# Side-chain substitutions in a nanobody against a PemK/MazF family toxin

A protein surface that mixes hydrophobic side chains with charged and polar ones poses a double problem: a binder must cover the former while supplying partners for any of the latter that it takes away from water. The site examined here is such a surface, formed by helices, strands and loops of a type II toxin-antitoxin system PemK/MazF family toxin from Alphaproteobacteria. All structures, gains, losses and neutral effects described below are computed rather than measured.

Target sequence: MAFDAVTTGSVIGYPYLWRREALAGETAGRKERPVAVAVRLVRPAGDQLILLAITTRQPSGGAGVEIPWPEKQRAGLDVDKRLWIIVSECNFDVVGLSFHLSPSAPLGRFSGSYMKVLREALAQAGGLSLSVSRLE

Starting nanobody (VHH): QVQLQESGGGLVQAGGSLRLSCAASGSISSNNLMGWYRQAPGKQRELLASINYGGNTNYADSVKDRFTISRDNAKNTVYLQINSLKPEDTAVYYCNSLVILRNGDPEDYWGQGTQVTVSS

Folding the sequences together gives this model.
Amino acid sequence: MAFDAVTTGSVIGYPYLWRREALAGETAGRKERPVAVAVRLVRPAGDQLILLAITTRQPSGGAGVEIPWPEKQRAGLDVDKRLWIIVSECNFDVVGLSFHLSPSAPLGRFSGSYMKVLREALAQAGGLSLSVSRLE
Amino acid sequence: QVQLQESGGGLVQAGGSLRLSCAASGSISSNNLMGWYRQAPGKQRELLASINYGGNTNYADSVKDRFTISRDNAKNTVYLQINSLKPEDTAVYYCNSLVILRNGDPEDYWGQGTQVTVSS
């Protein structure tokens, strides 16, 4: 399968497009940043990815989940910074159709238990309802 | 549990248009991503378009200039307007819903499909 190393729980570099940027007409994302693969869904014509931004900027309550120190270490993230995963929005992409996925190896991977916490927060925050498609 | 029912397919001449509907029922969640797929004989099921609850859309390159996805959240219904139809568009068209449940589990629901046949 294409991008076999990119699984649910992987952290990858990705040109994440913020919803406010997409609404302003941008399509490229301004910079590569770490993102979490919240879900990879098997599809015959290319697996679907739900991608969540990782940021050093503390979000308003409920919009993000702080990453605990052990999970930062597993994910290959800077353990000396406070980091949050944004769960109030996401990017949507498809393996094999994307111009934005890099062939580079993932930075690391979150534990399964933390991924469940993350997806529960995503469901609570409604971030899937505010997805930005990267297939343009 | 979500049930999806497609409608609006049929036989149409090349150059024509159809509007497909997908009515969702059951335990409907606003936290969803709805999509339309198609499967032609001998081919894999392919994504055509998706739309989230907030109305943000996405299209496969092959159809982006001819197909339009929309939704009516009050009716729990998603539509696919398919214009300038070609014989190559002949396929079964499927509706899909992805939901992340409150316990974090992803759930993937499909309709039974509606046939679109385009005659030359």

Residues are numbered sequentially along each chain, without an antibody numbering scheme. Each trial alters the parent sequence, the best design so far, and is compared with it. The starting nanobody has no reliably modelled position on the target.

## Y53F and G104A

The first trial combines Y53F in CDR2 with G104A in CDR3, and predicted binding worsens. One substitution removes a hydroxyl and the other adds a methyl group. Neither design docks convincingly, so contacts cannot explain the decline. The starting sequence remains the parent.

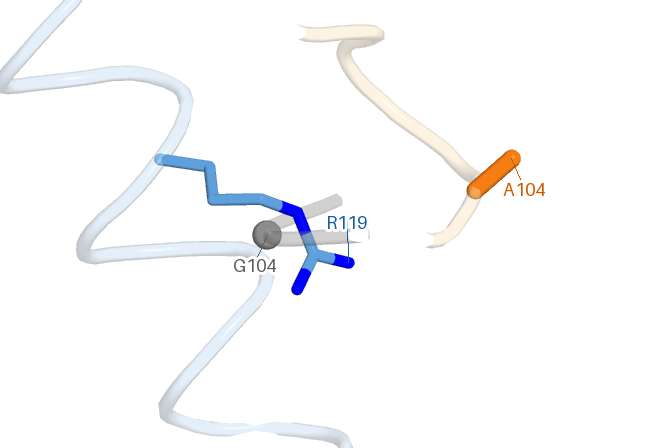
G104A near target R119, with the old binder overlaid on the new pose; in close-ups the old side chain is gray, the new one orange and target residues blue. Dashes in these pictures mark polar contacts in a single prediction; the text counts only contacts that most of the models share.

## N52S

Introduced into CDR2, N52S improves predicted binding. A defined complex now emerges, in which S52 packs against target S129 and hydrogen-bonds to its backbone. The shorter serine probably lets CDR2 approach this stretch of main chain more closely than asparagine does. N52S is carried forward.

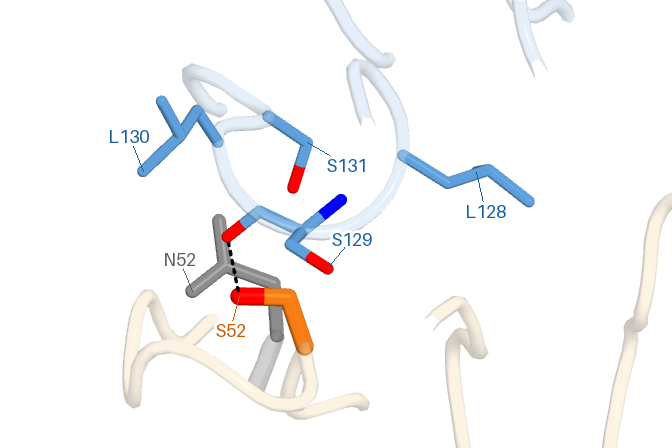
N52S beside target L128, S129, L130 and S131.

## L98V and G104T

Together, the CDR3 substitutions L98V and G104T leave the binder about as sticky in the model. L98 contacts target L41 and L128, whereas the shorter valine reaches only L41. The backbone hydrogen bond from G104 to target R119 gives way to a glancing contact.

The nanobody also shifts. Its N31 leaves target G126 and its L33 leaves F92 and L128, while its G54 and N56 gain hydrogen bonds to target S129 and S131, respectively. These gains may offset the losses. Neither substitution is kept.

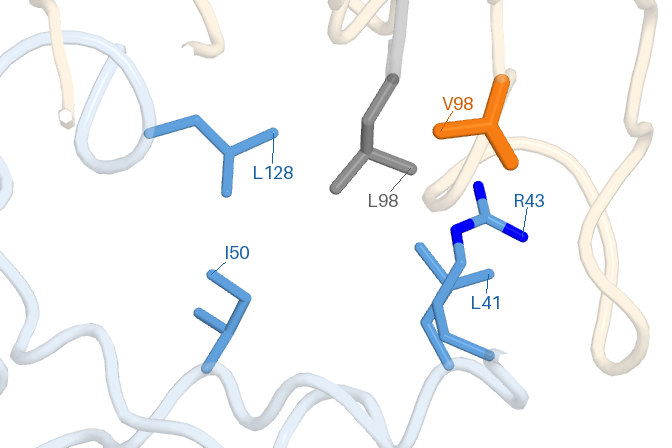
L98V among target L41, R43, I50 and L128.

## Y53R and G54N

With Y53R and G54N in CDR2, the binder is predicted to bind more weakly than the parent sequence. Position 53 only grazes target S129 as either residue. N54 packs against target L130, where glycine merely brushed S129, but binder N56 loses its packing on target S131. The larger residue 54 may disturb the loop, although the arginine could also be responsible. The pair is discarded.

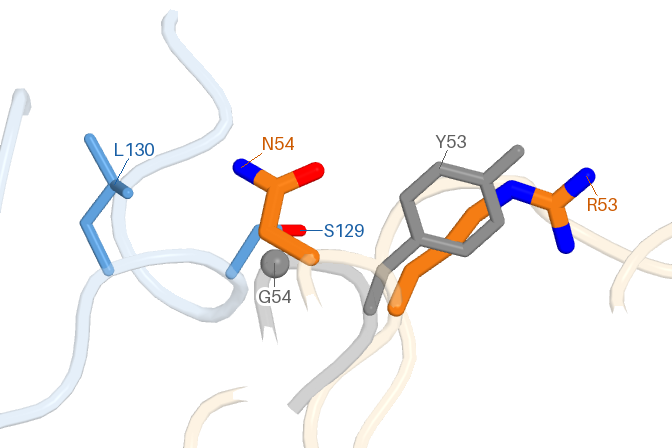
G54N and Y53R beside target S129 and L130.

## G54T and D108S

For G54T in CDR2 with D108S in CDR3, predicted binding worsens greatly, and no dependable complex remains. In the parent, G54 has little contact with target S129, while D108 forms a salt bridge with target R43. Serine cannot supply that charge, and a branched threonine may restrict CDR2. Either could account for the result, and the parent is unchanged.

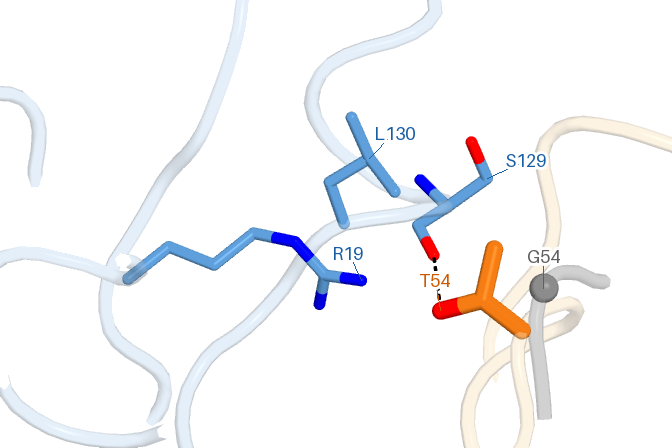
G54T near target R19, S129 and L130.

## R102K

Introducing R102K into CDR3 has essentially no effect on predicted binding. Arginine and lysine both carry a positive charge, and both only skim target E120 and A123, so the exchange seems to disturb little. R102 stays.

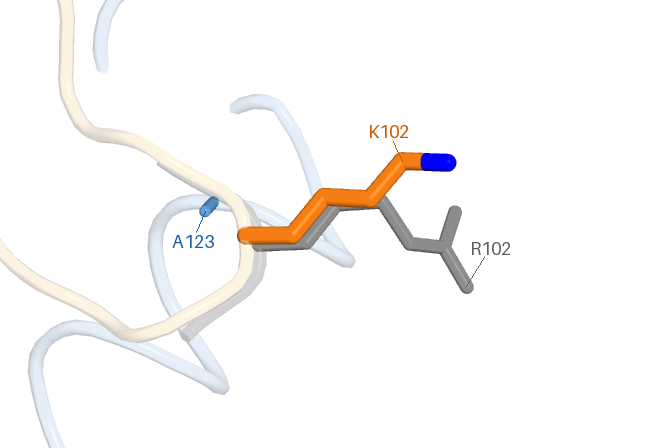
R102K near target A123.

## N31D and L98F

N31D in CDR1 and L98F in CDR3 make the binder much stickier in the prediction. N31 packs on target G126 and hydrogen-bonds to the backbone of A123. D31 keeps G126, adds packing on L128, and bonds instead to the backbones of L128 and S129 and to the S129 side chain.

F98 retains the leucine's contacts with target L41 and L128 and extends to V39, while binder I100 gains target L122. The ring plausibly covers this hydrophobic patch more fully, but the trial cannot divide the credit. Both substitutions enter the parent sequence.

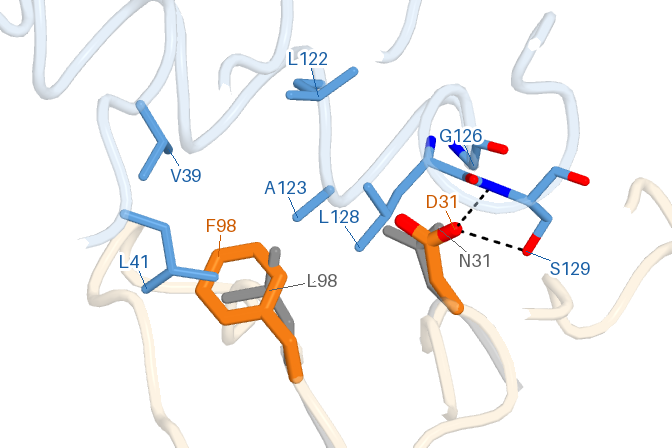
N31D and L98F with target V39, L41, L122, A123, G126, L128 and S129.

## V99F

The V99F variant is expected to bind about as strongly as the parent sequence. In CDR3, V99 has no persistent target contact, and phenylalanine only brushes target L128, which binder L33 ceases to pack against. The added hydrophobic surface apparently buries too little to help, and it is not adopted.

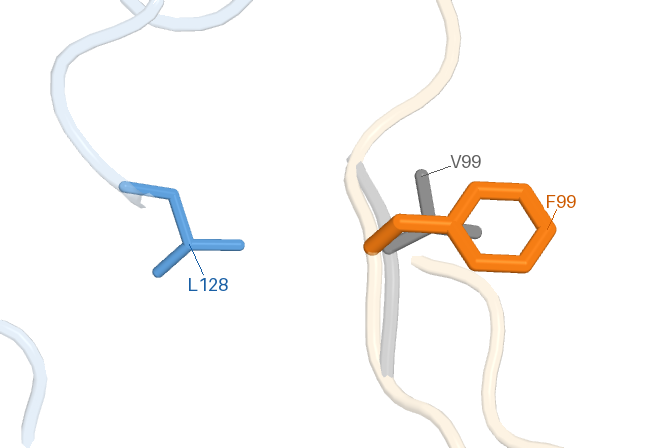
V99F near target L128.

## D108Y

The next substitution is D108Y, and predicted binding falls sharply. The salt bridge to target R43 is no longer possible, and the model cannot place the nanobody with confidence. Tyrosine's bulk may contribute, but the earlier loss involving the small S108 also fits a need for negative charge here. D108 is retained.

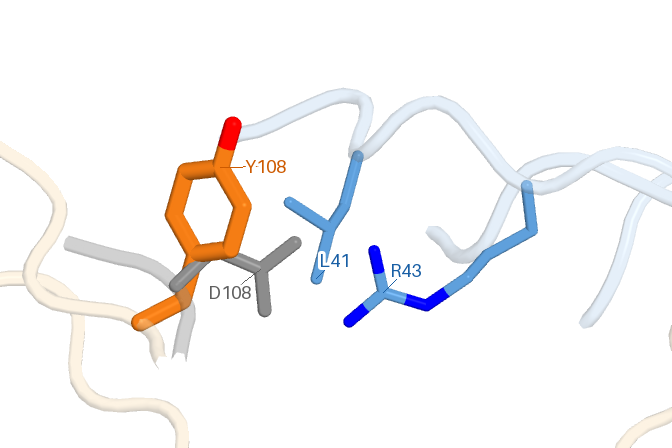
D108Y near target L41 and R43, with the variant overlaid on the parent's pose.

## F98L and G104Y

Introduced together, F98L and G104Y severely impair predicted binding. The parent's F98 packing on target V39, L41 and L128 and its G104 backbone bond to R119 give way to an uncertain placement. Leucine supported a defined complex earlier, which casts suspicion on the bulky tyrosine without isolating it. Both are rejected.

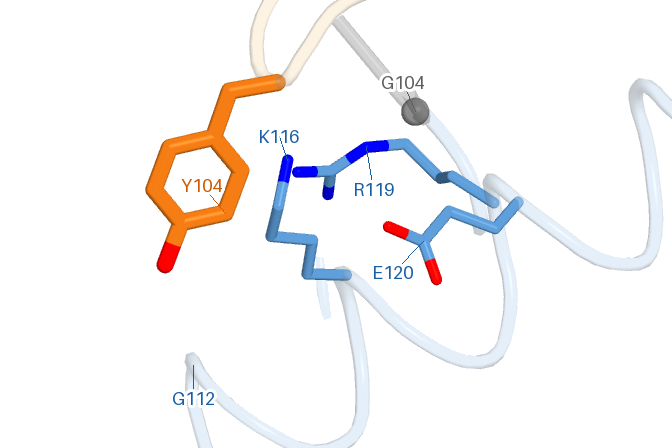
G104Y near target G112, K116, R119 and E120, with the variant overlaid on the parent's pose.

## F98M and I100Y

F98M and I100Y render the binder far less sticky in the model, with no reliable pose. They alter two hydrophobic contacts at once: F98 against target V39, L41 and L128, and I100 against R119, L122 and A123. Flexible methionine may fill the first space less well, or tyrosine may be too large for the second. The parent sequence stands.

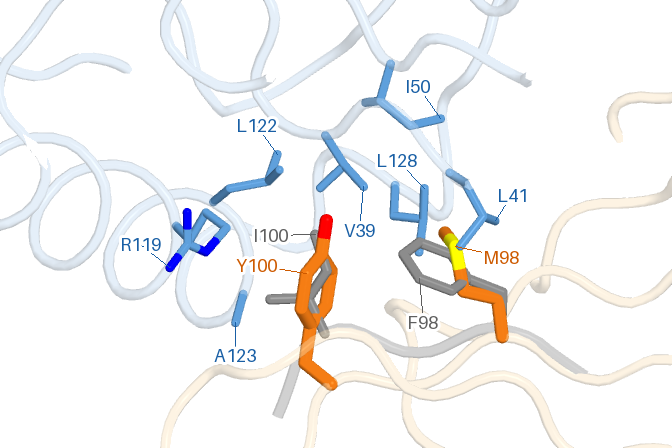
I100Y and F98M among target V39, L41, I50, R119, L122, A123 and L128, with the variant overlaid on the parent's pose.

## N96W

With N96W in CDR3, the binder is predicted to bind far more weakly than the parent sequence. N96 hydrogen-bonds to target R43, whereas the tryptophan variant finds no convincing orientation. The indole lacks the amide oxygen that can accept a bond from arginine, and probably crowds it as well. N96 is kept.

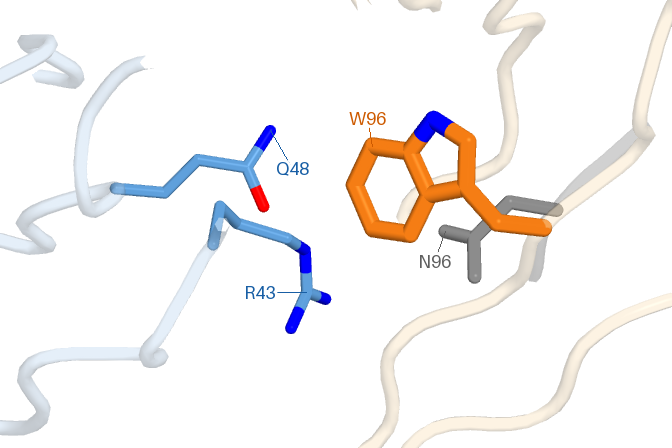
N96W near target R43 and Q48.

## G104A

G104A is now examined alone, and predicted binding worsens greatly. The parent's G104 makes a backbone hydrogen bond to target R119, but with alanine the complex is no longer well defined. This arrangement may require glycine's small size or backbone freedom. Threonine was tolerated earlier, though alongside V98, in a shifted pose and without that bond, so the requirement appears to depend on context. Glycine stays.

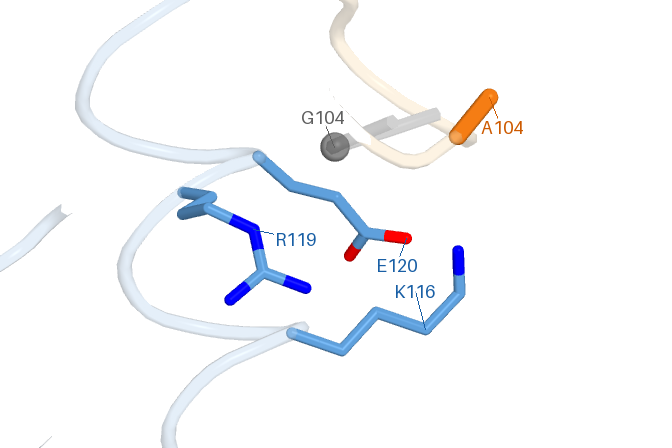
G104A near target K116, R119 and E120, with the variant overlaid on the parent's pose.

## L101I

When introduced into CDR3, L101I strongly impairs predicted binding. Both isomers make only marginal contact with target A123, so the contacts do not explain the loss. Branching next to the backbone might alter the loop's preferred shape. L101 is retained.

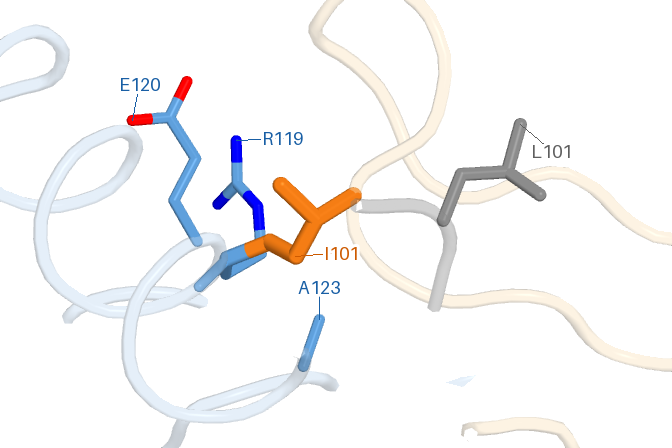
L101I near target R119, E120 and A123.

## N56S

In CDR2, N56S makes the binder stickier according to the model. N56 bonds to the backbone of target S129 and packs on S131, while S56 bonds to the backbone of S131. Elsewhere, binder R102 gains a hydrogen bond to target Q124, and D31 loses its bond to the L128 backbone. As at position 52, a short hydroxyl side chain may fit better against the target's main chain. N56S is carried forward.

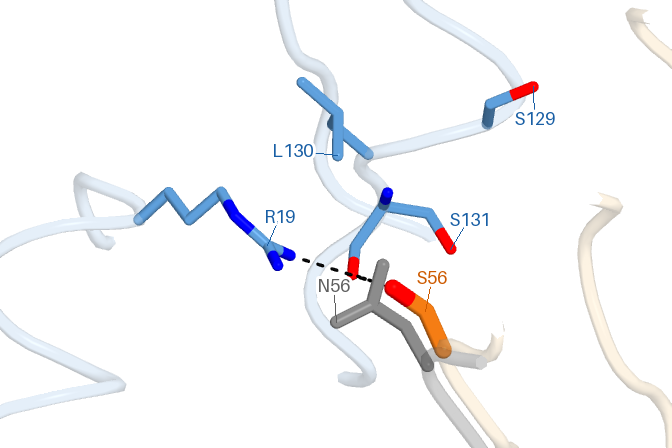
N56S with target R19, S129, L130 and S131.

## D31N and I100L

The variant with D31N and I100L is predicted to bind more strongly than the parent sequence. Position 31 gives up its contacts with target G126, L128 and S129, and instead packs on A123 and bonds to its backbone. L100 contacts target R119, L122 and A123, where isoleucine in this parent reaches only the first two. Binder S56 gains packing on target S131, and R102 loses its bond to Q124.

Leucine may fit the helix better, although its effect is not isolated. The result does suggest that aspartate at 31 is dispensable. Both substitutions are kept.

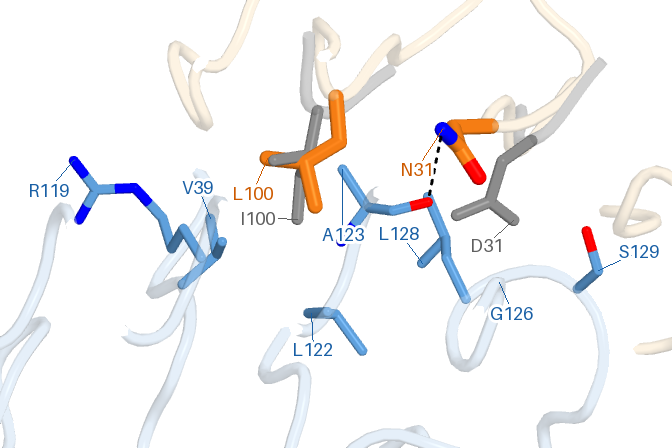
D31N and I100L with target V39, R119, L122, A123, G126, L128 and S129.

## The resulting design

The best design overall carries N52S, N56S, L98F and I100L, with position 31 restored to asparagine. It has a confidently modelled interface and far better predicted binding than the starting nanobody.

Final sequence: QVQLQESGGGLVQAGGSLRLSCAASGSISSNNLMGWYRQAPGKQRELLASISYGGSTNYADSVKDRFTISRDNAKNTVYLQINSLKPEDTAVYYCNSFVLLRNGDPEDYWGQGTQVTVSS

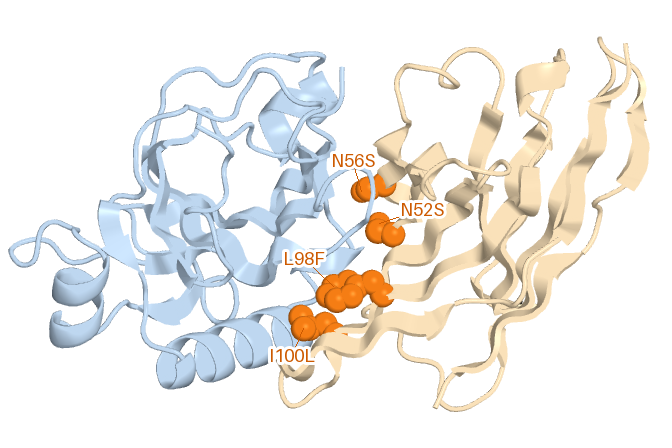
The whole final complex, with the target pale blue, the binder pale orange and side chains that differ from the start as orange spheres.

## What this target wants from a binder

The predictions favor well-fitted hydrophobic side chains in CDR3: phenylalanine at 98 against target V39, L41 and L128, and leucine at 100 against R119, L122 and A123. Binder L33 and L47 cover target F92.

Around these, they favor polar partners for the target's positive charges. Target R43 receives a salt bridge from binder D108, hydrogen bonds from N96 and Y37, and packing from W110. Target K116 pairs with binder D105 and the N103 backbone, and target R119 with the G104 backbone. Along target S129 to S133, small polar residues are preferred, with binder S52 and S56 bonding to the main chain and N58 to S133. Binder N31 and Q44 add bonds to the backbones of target A123 and P44, respectively. Several of these residues, including L33, Y37 and D105, were never varied, so their roles rest on modelled contacts alone.

The predictions argue against large aromatics at binder positions 96 and 108, against replacing G104 in this pose, and against isoleucine at 101. Enlarging G54 or placing tyrosine at 100 also appears unfavorable, though only paired substitutions support this. Phenylalanine at 99 and lysine at 102, both at the margin of the interface, bring no predicted benefit.